The target is the CinA C-terminal domain-containing protein from Spirochaetaceae, and the binder is an 86-residue minibinder.

Target sequence: MSLDNVQSLIDLCRGKKIRIVTAESCTGGLIGGALTDLSGSSDIFWGGFLTYANEAKSAILGVSEDTLETKGAVSEEVVRQMLDAALVKSGTELSIAVSGVAGPGGGTPEKPVGTVWIGVALKGYAYDIRKYLFDGNRQFVREKTVLTAVKMAENIILNDSCLDSK

Starting binder sequence, the first template: MTLEELERELREEFERAVAEAYARFGLEPPPGAFEEVVEAVDAGGTSFERPDDANLTDQEQAEKTVYNVFGSRLQRLREEYAARQQ

Structure prediction before any mutation:
Amino acid sequence: MSLDNVQSLIDLCRGKKIRIVTAESCTGGLIGGALTDLSGSSDIFWGGFLTYANEAKSAILGVSEDTLETKGAVSEEVVRQMLDAALVKSGTELSIAVSGVAGPGGGTPEKPVGTVWIGVALKGYAYDIRKYLFDGNRQFVREKTVLTAVKMAENIILNDSCLDSK
Amino acid sequence: MTLEELERELREEFERAVAEAYARFGLEPPPGAFEEVVEAVDAGGTSFERPDDANLTDQEQAEKTVYNVFGSRLQRLREEYAARQQ
Repeated sequence: MSLDNVQSLIDLCRGKKIRIVTAESCTGGLIGGALTDLSGSSDIFWGGFLTYANEAKSAILGVSEDTLETKGAVSEEVVRQMLDAALVKSGTELSIAVSGVAGPGGGTPEKPVGTVWIGVALKGYAYDIRKYLFDGNRQFVREKTVLTAVKMAENIILNDSCLDSK
Repeated sequence: MTLEELERELREEFERAVAEAYARFGLEPPPGAFEEVVEAVDAGGTSFERPDDANLTDQEQAEKTVYNVFGSRLQRLREEYAARQQ
């Protein structure tokens, strides 16, 4: 994983007084791991939720059981609910949520191995939620998810020019 | 305010944000960028049936964020406006 991209996000969050919360599934905590791998991140990283199983998503983050049943865990709406719940429970400004099929098993024709929904939400501003299909093995899919999520988080902060005009 | 006036204000904000995003890479945004946002929202919102390209450059990622963010905001604005009309 590129530490330069993670450090850039941390510096940006510190400068704009933004704290980060994560809601991870397929990455198993690797996003939080990347954020904490660098010293000095503790003042901008609130913590996170590791909701690997569907039951955990419902029990810990309140993800709708109906949504899990009808859309599946690897879906835009589940990721949106994870983003929102994480912000509410943490009281922070930026949430990052991921849900996907890292493999080698668990794929379907509609959601093949490598399918990952990645979302970021900046409180009071917007969401950016995207569907990716990453090539490669389980480790590559998980690592690419982390790198992509970090870049998306940096970009949504840079997009909100209102933070600079306050 | 009318929906048209609210969307005009959002367009103005978009034009500043997209210009800033492109300027980070020494570029100017293409003409008609907001119309692409409107077309995407009209076609089904901010998410897409096909997956995004996993190999986007940093510039392309930044550009995509602007379009997705403002698509999300346009969709929300329209939904909130419709709710107030009921």

Everything below is in silico: the structures come from a model, and the outcomes are predictions of binding based on how that model scores the interface, not measurements.

The first candidate carries two edits, Glu20 to Gln in helix 1 and Asn68 to Lys in helix 3. In the template, Glu20 has no steady contact with the target, while Asn68 hydrogen-bonds to and packs against the target's Asp128. The pair is strongly disfavored by the calculation, and the template stays as it is. The model no longer places the binder with confidence, so there are no new contacts to read. Lysine could in principle pair with Asp128, but it also brings positive charge near the target's Arg130, which may be part of the problem. The contribution of Gln20 cannot be separated.

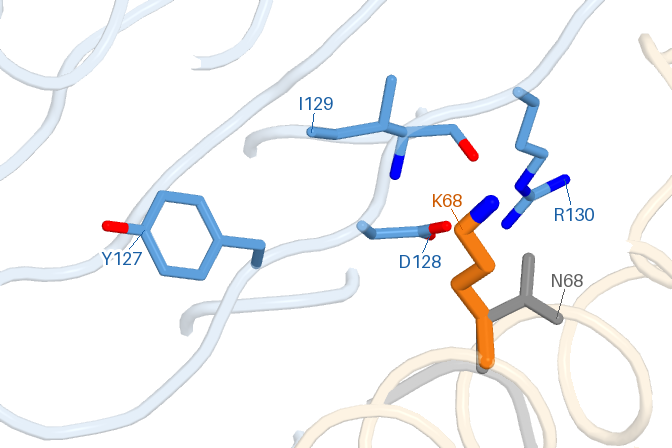
Asn68 to Lys, with the old side chain in gray, the new one in orange and target residues Tyr127, Asp128, Ile129 and Arg130 in blue; the variant is laid onto the earlier design's pose. Here and below, any dashes link polar atoms that lie close in one sampled model; the text counts only contacts that most of the models share.

The next candidate has a single edit, Gln61 to Phe, in helix 3. Gln61 hydrogen-bonds to the target's Arg130 and packs on its Lys151. The modelled interface improves, and Phe61 enters the template. The new ring packs on the target's Arg130, Thr148, Lys151, Met152 and Asn155, and the backbone of residue 61 hydrogen-bonds to Arg130. Elsewhere, binder Ser72 gains a hydrogen bond to the backbone of target Tyr127, while Ser47 loses its hydrogen bond to Glu76 and Thr65 loses contacts with Asp128 and Ile156. The likely reason for the gain is the broader nonpolar surface that phenylalanine offers.

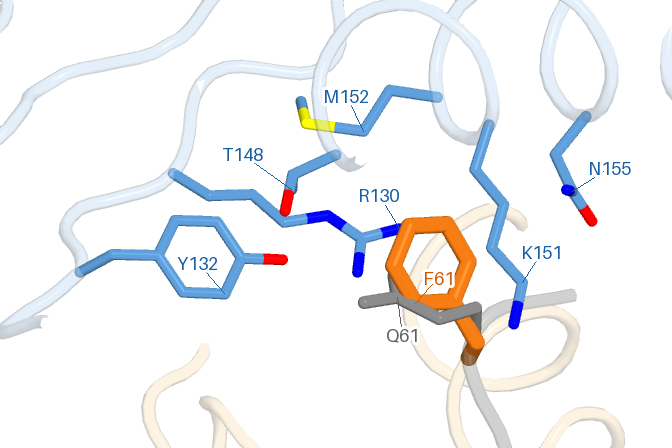
Gln61 to Phe, shown with target residues Arg130, Tyr132, Thr148, Lys151, Met152 and Asn155.

Three edits come together next: Glu13 to Leu in helix 1, and Asp58 to Trp and Asn68 to His in helix 3. Glu13 only grazes the target's Ser161, Asp58 forms a salt bridge with its Lys151, and Asn68 still holds Asp128. This candidate is predicted to be highly deleterious, so the template is kept. No reliable pose remains. Tryptophan cannot replace the negative charge that Asp58 offers Lys151, a plausible contributor, though the three edits are not tested apart.

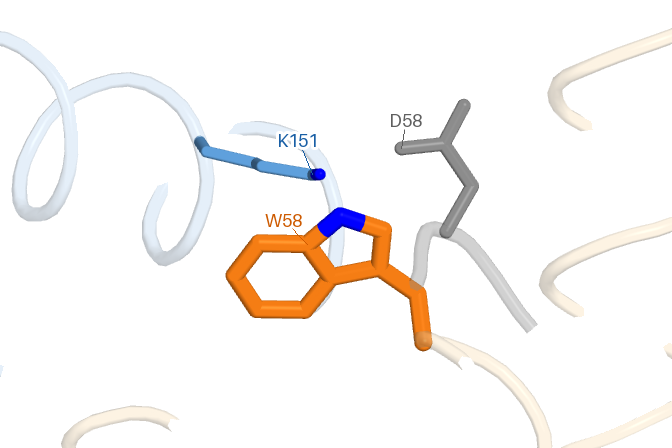
Asp58 to Trp beside target residue Lys151, with the variant laid onto the earlier design's pose.

Another candidate pairs Glu13 to Thr with Asn68 to Gly. The old residues have the same roles as before: a glancing touch on Ser161 and a firm contact with Asp128. The modelled interaction gets much weaker, and neither edit is carried forward. Gly68 merely brushes the target's Tyr127 and Asp128, and Thr13 has no steady contact. The binder also shifts: Ala17 and Glu20 now pack on the target's Cys162 and Arg24 hydrogen-bonds to Asn159, but Ala54 leaves Phe134, Phe61 leaves Thr148 and Val69 leaves Tyr125. Glycine has no side chain with which to hold Asp128, which probably matters here.

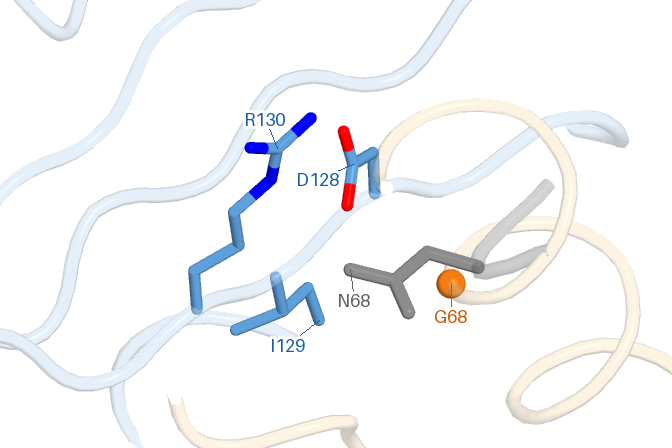
Asn68 to Gly, shown with target residues Asp128, Ile129 and Arg130.

Two helix 3 edits follow, Lys64 to Glu and Val69 to Phe. Lys64 packs on the target's Arg130, and Val69 sits against Tyr125, Ala126 and Ile156. The calculation disfavors the pair by a wide margin, leaving the template unchanged. The pose is lost, so the contacts offer no explanation. Glutamate would bring a charge opposite to that of Arg130, so charge at that site does not obviously account for the result; the extra bulk of phenylalanine at position 69 is a possible cause.

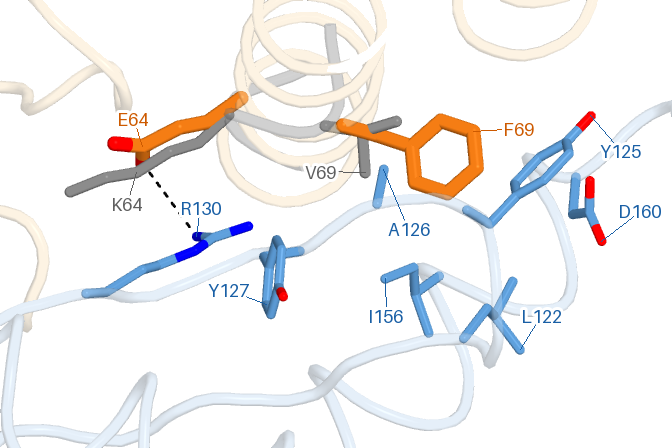
Val69 to Phe and Lys64 to Glu, shown with target residues Leu122, Tyr125, Ala126, Tyr127, Arg130, Ile156 and Asp160.

Phe61 to Met is tried alone. Phe61 is the residue that spans Arg130, Thr148, Lys151, Met152 and Asn155 on the target. The edit is predicted to be harmful, though not drastically so, and Phe61 stays. Met61 keeps the backbone hydrogen bond to Arg130 but packs only on Lys151. Binder Glu20 gains packing on Cys162 and Thr65 regains its hydrogen bond to Asp128, without making up the difference. Since methionine is also nonpolar, the loss suggests that the aromatic ring itself is useful here.

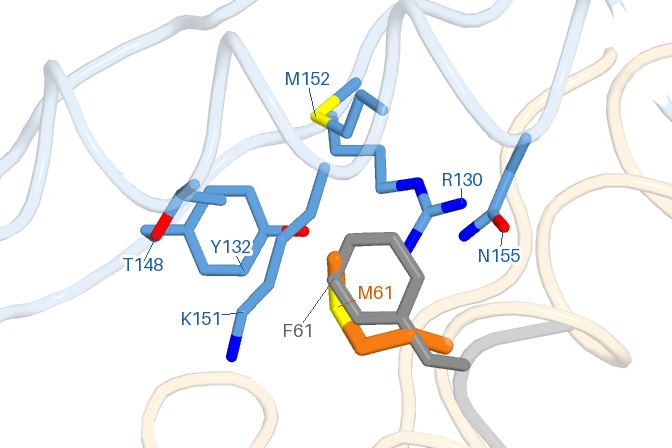
Phe61 to Met, shown with target residues Arg130, Tyr132, Thr148, Lys151, Met152 and Asn155.

The following candidate combines Glu20 to Leu with Lys64 to Met. Glu20 lies close to the target's Asp164, a like charge, and Lys64 packs on Arg130. The calculation finds the pair about neutral, and the template is retained. Leu20 makes no steady contact, and Met64 packs on Arg130 just as lysine does. The positive charge at position 64 therefore seems dispensable, as far as a paired test can show.

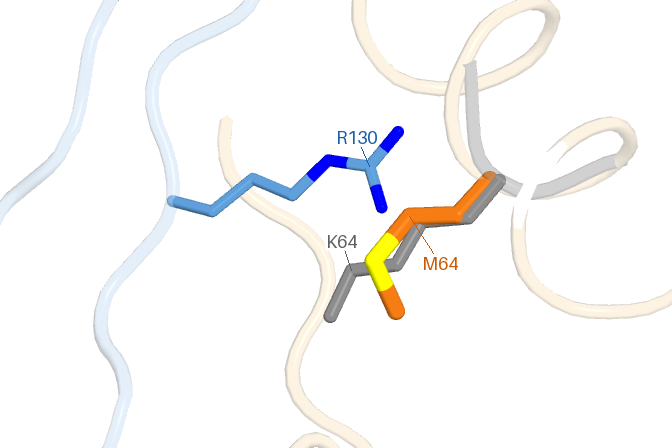
Lys64 to Met, shown with target residue Arg130.

Glu49 to Lys, in a loop, is now joined with Phe61 to Gln. Glu49 scarcely touches the target's Lys131, while Phe61 holds its broad patch. The modelled interface deteriorates, and both edits are dropped. Lys49 forms a salt bridge with the target's Glu76, and Thr65 again hydrogen-bonds to Asp128, yet Gln61 is back to a hydrogen bond with Arg130 and packing on Lys151. The result agrees with the earlier swap in the opposite direction: the packing of phenylalanine appears worth more than the polar contact of glutamine.

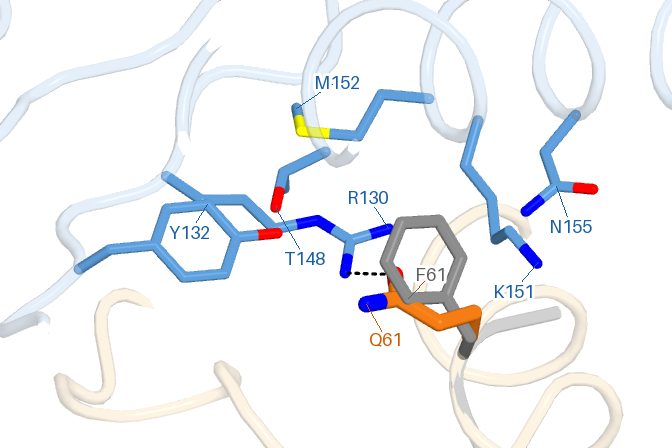
Phe61 to Gln, shown with target residues Arg130, Tyr132, Thr148, Lys151, Met152 and Asn155.

Glu20 to Asp and Asn68 to Gln are tested together. Glu20 sits near the like-charged Asp164, and Asn68 hydrogen-bonds to and packs on Asp128. The candidate is predicted to be beneficial, and Asp20 and Gln68 both join the template. Gln68 keeps the contacts with Asp128, adds packing on Arg130 and hydrogen-bonds to the backbone of the target's Ile129. Asp20 makes no steady contact; Phe61 keeps its packing but loses its backbone hydrogen bond to Arg130. Glutamine retains the amide on a longer side chain, which may explain its wider reach, although the shorter acid at position 20 could also help.

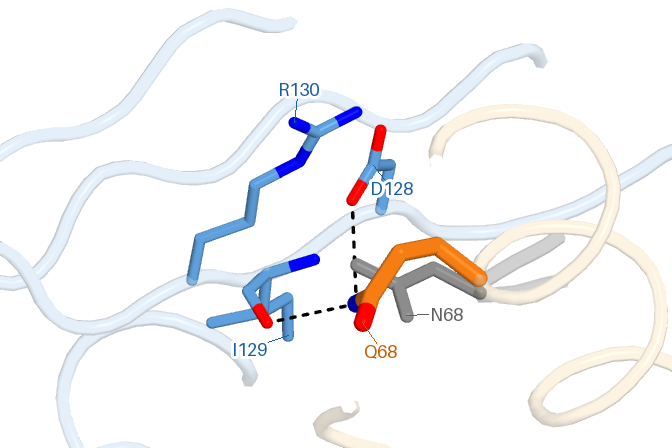
Asn68 to Gln, shown with target residues Asp128, Ile129 and Arg130.

Phe61 to Tyr comes next, with Arg73 to Gln further along helix 3. Phe61 packs on its five target residues, and Arg73 lies against Tyr125 and Ala126. The modelled interaction gets far weaker, and the template does not change. Tyr61 gains a hydrogen bond to the target's Tyr132 but no longer packs on Thr148 or Met152; Gln73 trades its packing for a hydrogen bond to the backbone of Tyr125. In the loop, Thr46 and Ser47 gain backbone hydrogen bonds to Glu76, and Ser47 packs on Trp117. One reading is that the added polar contacts do not repay the lost packing, but the two edits cannot be ranked.

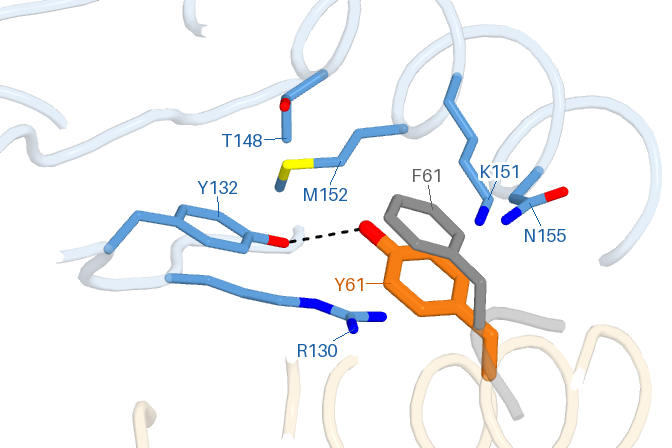
Phe61 to Tyr, shown with target residues Arg130, Tyr132, Thr148, Lys151, Met152 and Asn155.

Tyrosine appears at position 61 again, this time with Asp58 to Ser. Asp58 still forms its salt bridge with Lys151, next to the patch covered by Phe61. The candidate is predicted to be severely harmful and is set aside. No confident placement survives. Serine lacks the charge needed to pair with Lys151, a likely weakness, but Tyr61 may share the blame.

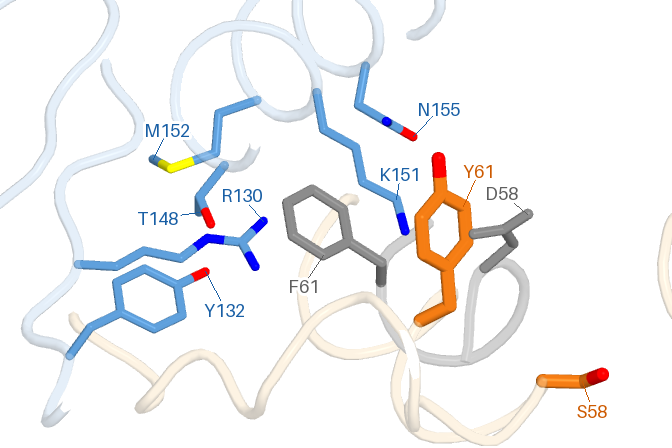
Phe61 to Tyr and Asp58 to Ser, shown with target residues Arg130, Tyr132, Thr148, Lys151, Met152 and Asn155; the variant is laid onto the earlier design's pose.

Three edits are then made at once: Ser47 to Val and Glu49 to Trp in the loop, and Thr65 to Gln in helix 3. Ser47 only skims the target's Ile129, Glu49 now forms a salt bridge with Lys131, and Thr65 hydrogen-bonds to Arg130 and packs on Asn155. The calculation comes out heavily against the combination, so none of it is kept. The pose is again uncertain. Tryptophan removes the charge that pairs with Lys131, and glutamine is bulkier than threonine; either could contribute.

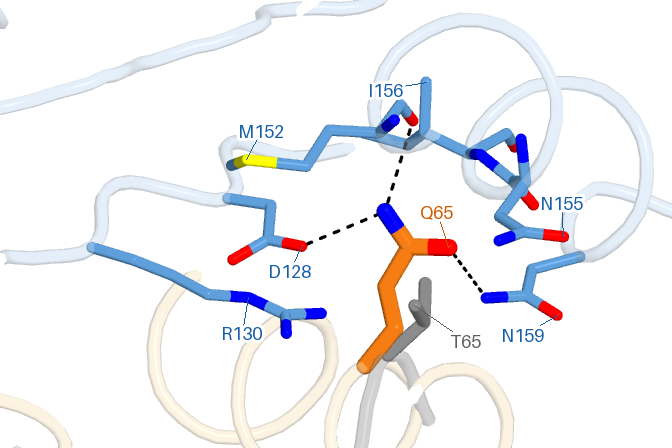
Thr65 to Gln, shown with target residues Asp128, Arg130, Met152, Asn155, Ile156 and Asn159.

A candidate with Phe61 to Lys and Ala62 to Glu changes two neighbors in helix 3. Phe61 makes its usual broad contact, while Ala62 barely meets the target's Asn155. The modelled interface gets worse, and the template stands. The binder adopts a different pose, in which Lys61 packs on the target's Lys123 and Gly124 and Glu62 forms a salt bridge with Lys123. Lysine at position 61 would face the positive charges of Arg130 and Lys151 in the old pose, which may favor the move.

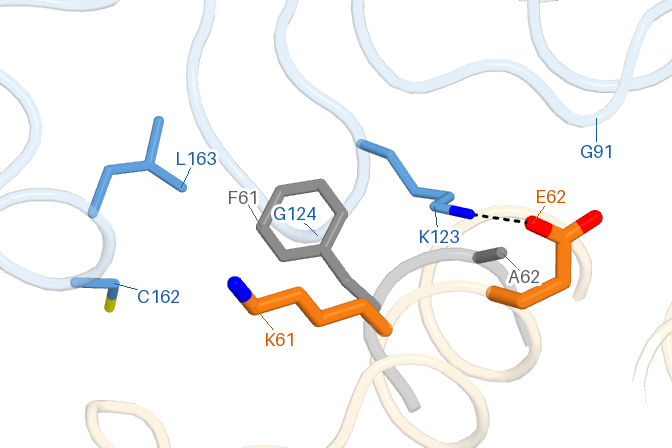
Phe61 to Lys and Ala62 to Glu, shown with target residues Gly91, Lys123, Gly124, Cys162 and Leu163; the old binder is laid onto the new pose.

Two serines are introduced in helix 3, Gln68 to Ser and Arg76 to Ser. Gln68 contacts Asp128, Arg130 and the backbone of Ile129, whereas Arg76 only lightly touches Gly124, Tyr125 and Tyr127. The pair is predicted to be harmless, neither gain nor loss, and the template is left alone. Ser68 keeps the hydrogen bond to Asp128, and Ser76 makes no steady contact. Binder Pro51 now packs on Tyr132 and Leu133 and Asp52 on Arg130, while Lys64 leaves Arg130 and Val69 leaves Ala126. The retained hydrogen bond and the new loop contacts may offset what is lost.

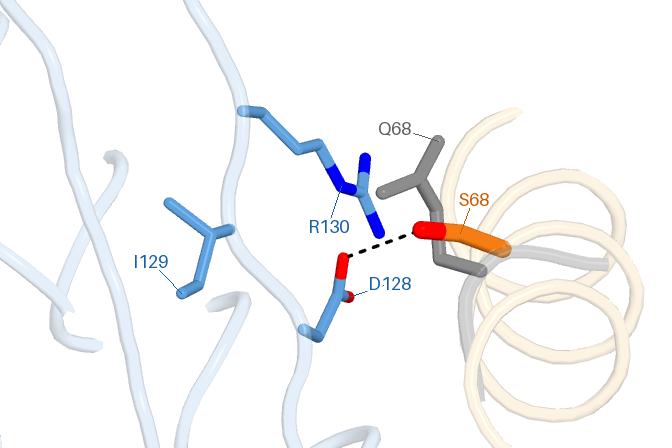
Gln68 to Ser, shown with target residues Asp128, Ile129 and Arg130.

Asp53 to Glu, in the loop, is combined with Phe61 to Glu and Gln68 to Asn. Asp53 just reaches the target's Tyr132; Phe61 and Gln68 have the contacts already described. The trio is predicted to be strongly deleterious, and the template remains. Glu61 forms a salt bridge with Arg130, Asn68 keeps only its contacts with Asp128, and Glu53 touches Tyr132 as lightly as before. The pose shifts, with Asp20 packing on Cys162 while Val69 leaves Tyr125 and Arg73 leaves Ala126. Position 61 gains a charge pair but gives up its nonpolar packing, a probable but unisolated cause.

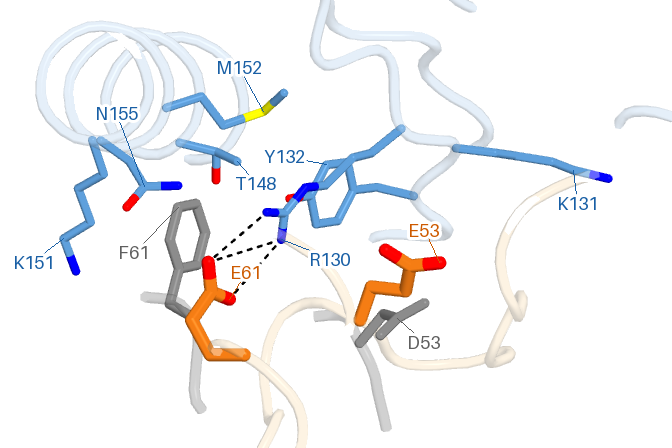
Phe61 to Glu and Asp53 to Glu, shown with target residues Arg130, Lys131, Tyr132, Thr148, Lys151, Met152 and Asn155.

Glu13 to Gln in helix 1 is paired with Phe48 to Ile in the loop. Glu13 hardly touches the target's Tyr125, and Phe48 has no steady contact. The candidate is favored by the calculation, and both edits are carried forward. Gln13 lightly touches the target's Leu163, and Ile48 still contacts nothing steadily. Nearby, Phe14 packs on Leu163, Thr46 makes a backbone hydrogen bond to Glu76, and Ser47 packs on Trp117. These gains lie beside the edited residues rather than on them, so the contacts do not show how the edits bring them about.

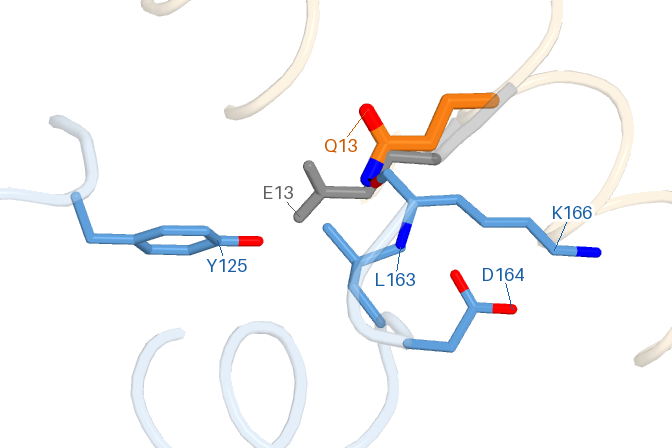
Glu13 to Gln, shown with target residues Tyr125, Leu163, Asp164 and Lys166.

A further candidate joins Ser47 to Thr in the loop with Lys64 to Leu and Gly71 to Ala in helix 3. Ser47 packs on Trp117, Lys64 on Arg130, and Gly71 makes no steady contact. The modelled interface improves, and all three edits enter the template. Leu64 still packs on Arg130, Thr47 only grazes Glu76, and Ala71 remains without a steady contact. Asp20 now packs on Cys162 and Arg24 on Leu158, while Phe14 loses Leu163 and Thr46 loses its hydrogen bonds to Glu76. Alanine generally suits a helix better than glycine, so a steadier helix 3 is one possible source of the gain, but no edit is isolated.

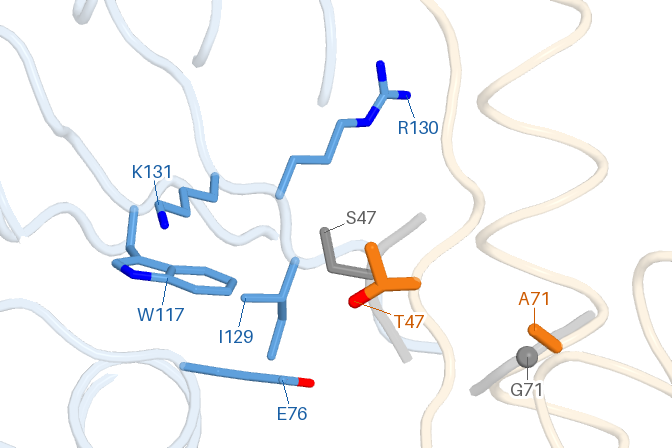
Ser47 to Thr and Gly71 to Ala, shown with target residues Glu76, Trp117, Ile129, Arg130 and Lys131.

Arg24 to Phe in helix 1 is tried with Arg73 to Val in helix 3. Arg24 hydrogen-bonds to the target's Asn155 and packs on Leu158; Arg73 packs on Tyr125 and Ala126. The pair is predicted to be very damaging, and both arginines stay. The model gives no dependable pose. Phenylalanine cannot make the polar contact with Asn155, and valine is much shorter than arginine, so either site could be responsible.

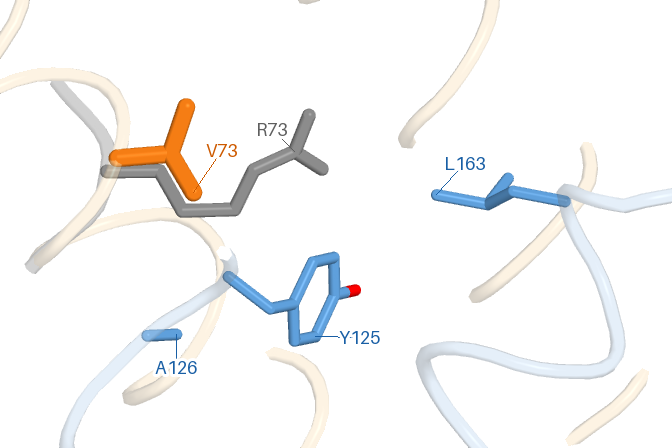
Arg73 to Val, shown with target residues Tyr125, Ala126 and Leu163; the variant is laid onto the earlier design's pose.

The best design overall is therefore the template that carries Gln13, Asp20, Thr47, Ile48, Phe61, Leu64, Gln68 and Ala71. It is predicted to be far better than the starting binder, with a confidently modelled interface.

Final binder sequence: MTLEELERELREQFERAVADAYARFGLEPPPGAFEEVVEAVDAGGTTIERPDDANLTDQEFAELTVYQVFASRLQRLREEYAARQQ

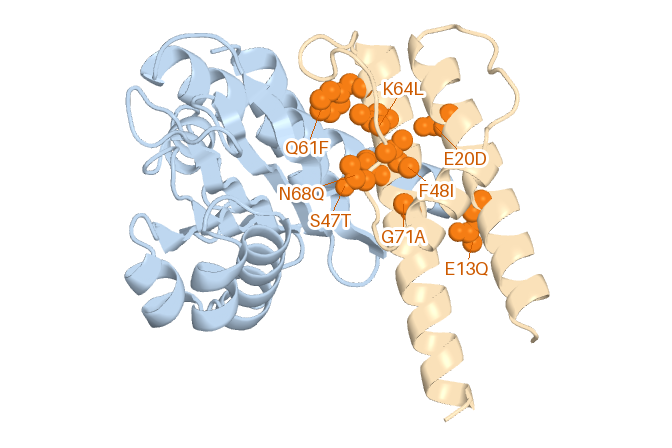
The whole final complex, with the target in pale blue, the binder in pale orange and the side chains that differ from the start as orange spheres.

Taken together, the predictions favor a binder that lays helix 3 along the target's strand residues 125 to 130 and the neighboring helix around Lys151 to Ile156, with helix 1 and the loop in support. Position 61 carries the clearest lesson. It favors phenylalanine, which outperforms glutamine and methionine in single-edit comparisons; tyrosine, lysine and glutamate also appear only in losing candidates, though always with other edits. Position 68 favors a side chain that can hydrogen-bond to Asp128. Glutamine is in the best design and serine is tolerated in a pair, while lysine, histidine and glycine occur only in losing combinations.

At position 58, the predictions favor keeping aspartate opposite Lys151, since both candidates that replace it fail badly. Position 64 accepts nonpolar leucine or methionine against Arg130; glutamate there fails, but alongside a bulky change at position 69. Valine at 69, threonine at 65 and arginines at 24 and 73 are best left in place on this evidence, although none of them is tested alone. Helix 1 and loop positions with slight contacts leave more room for change, but their effects are harder to assign. What the predictions advise against is trading the nonpolar packing at 61 for a polar or charged contact, or removing the charge at 58.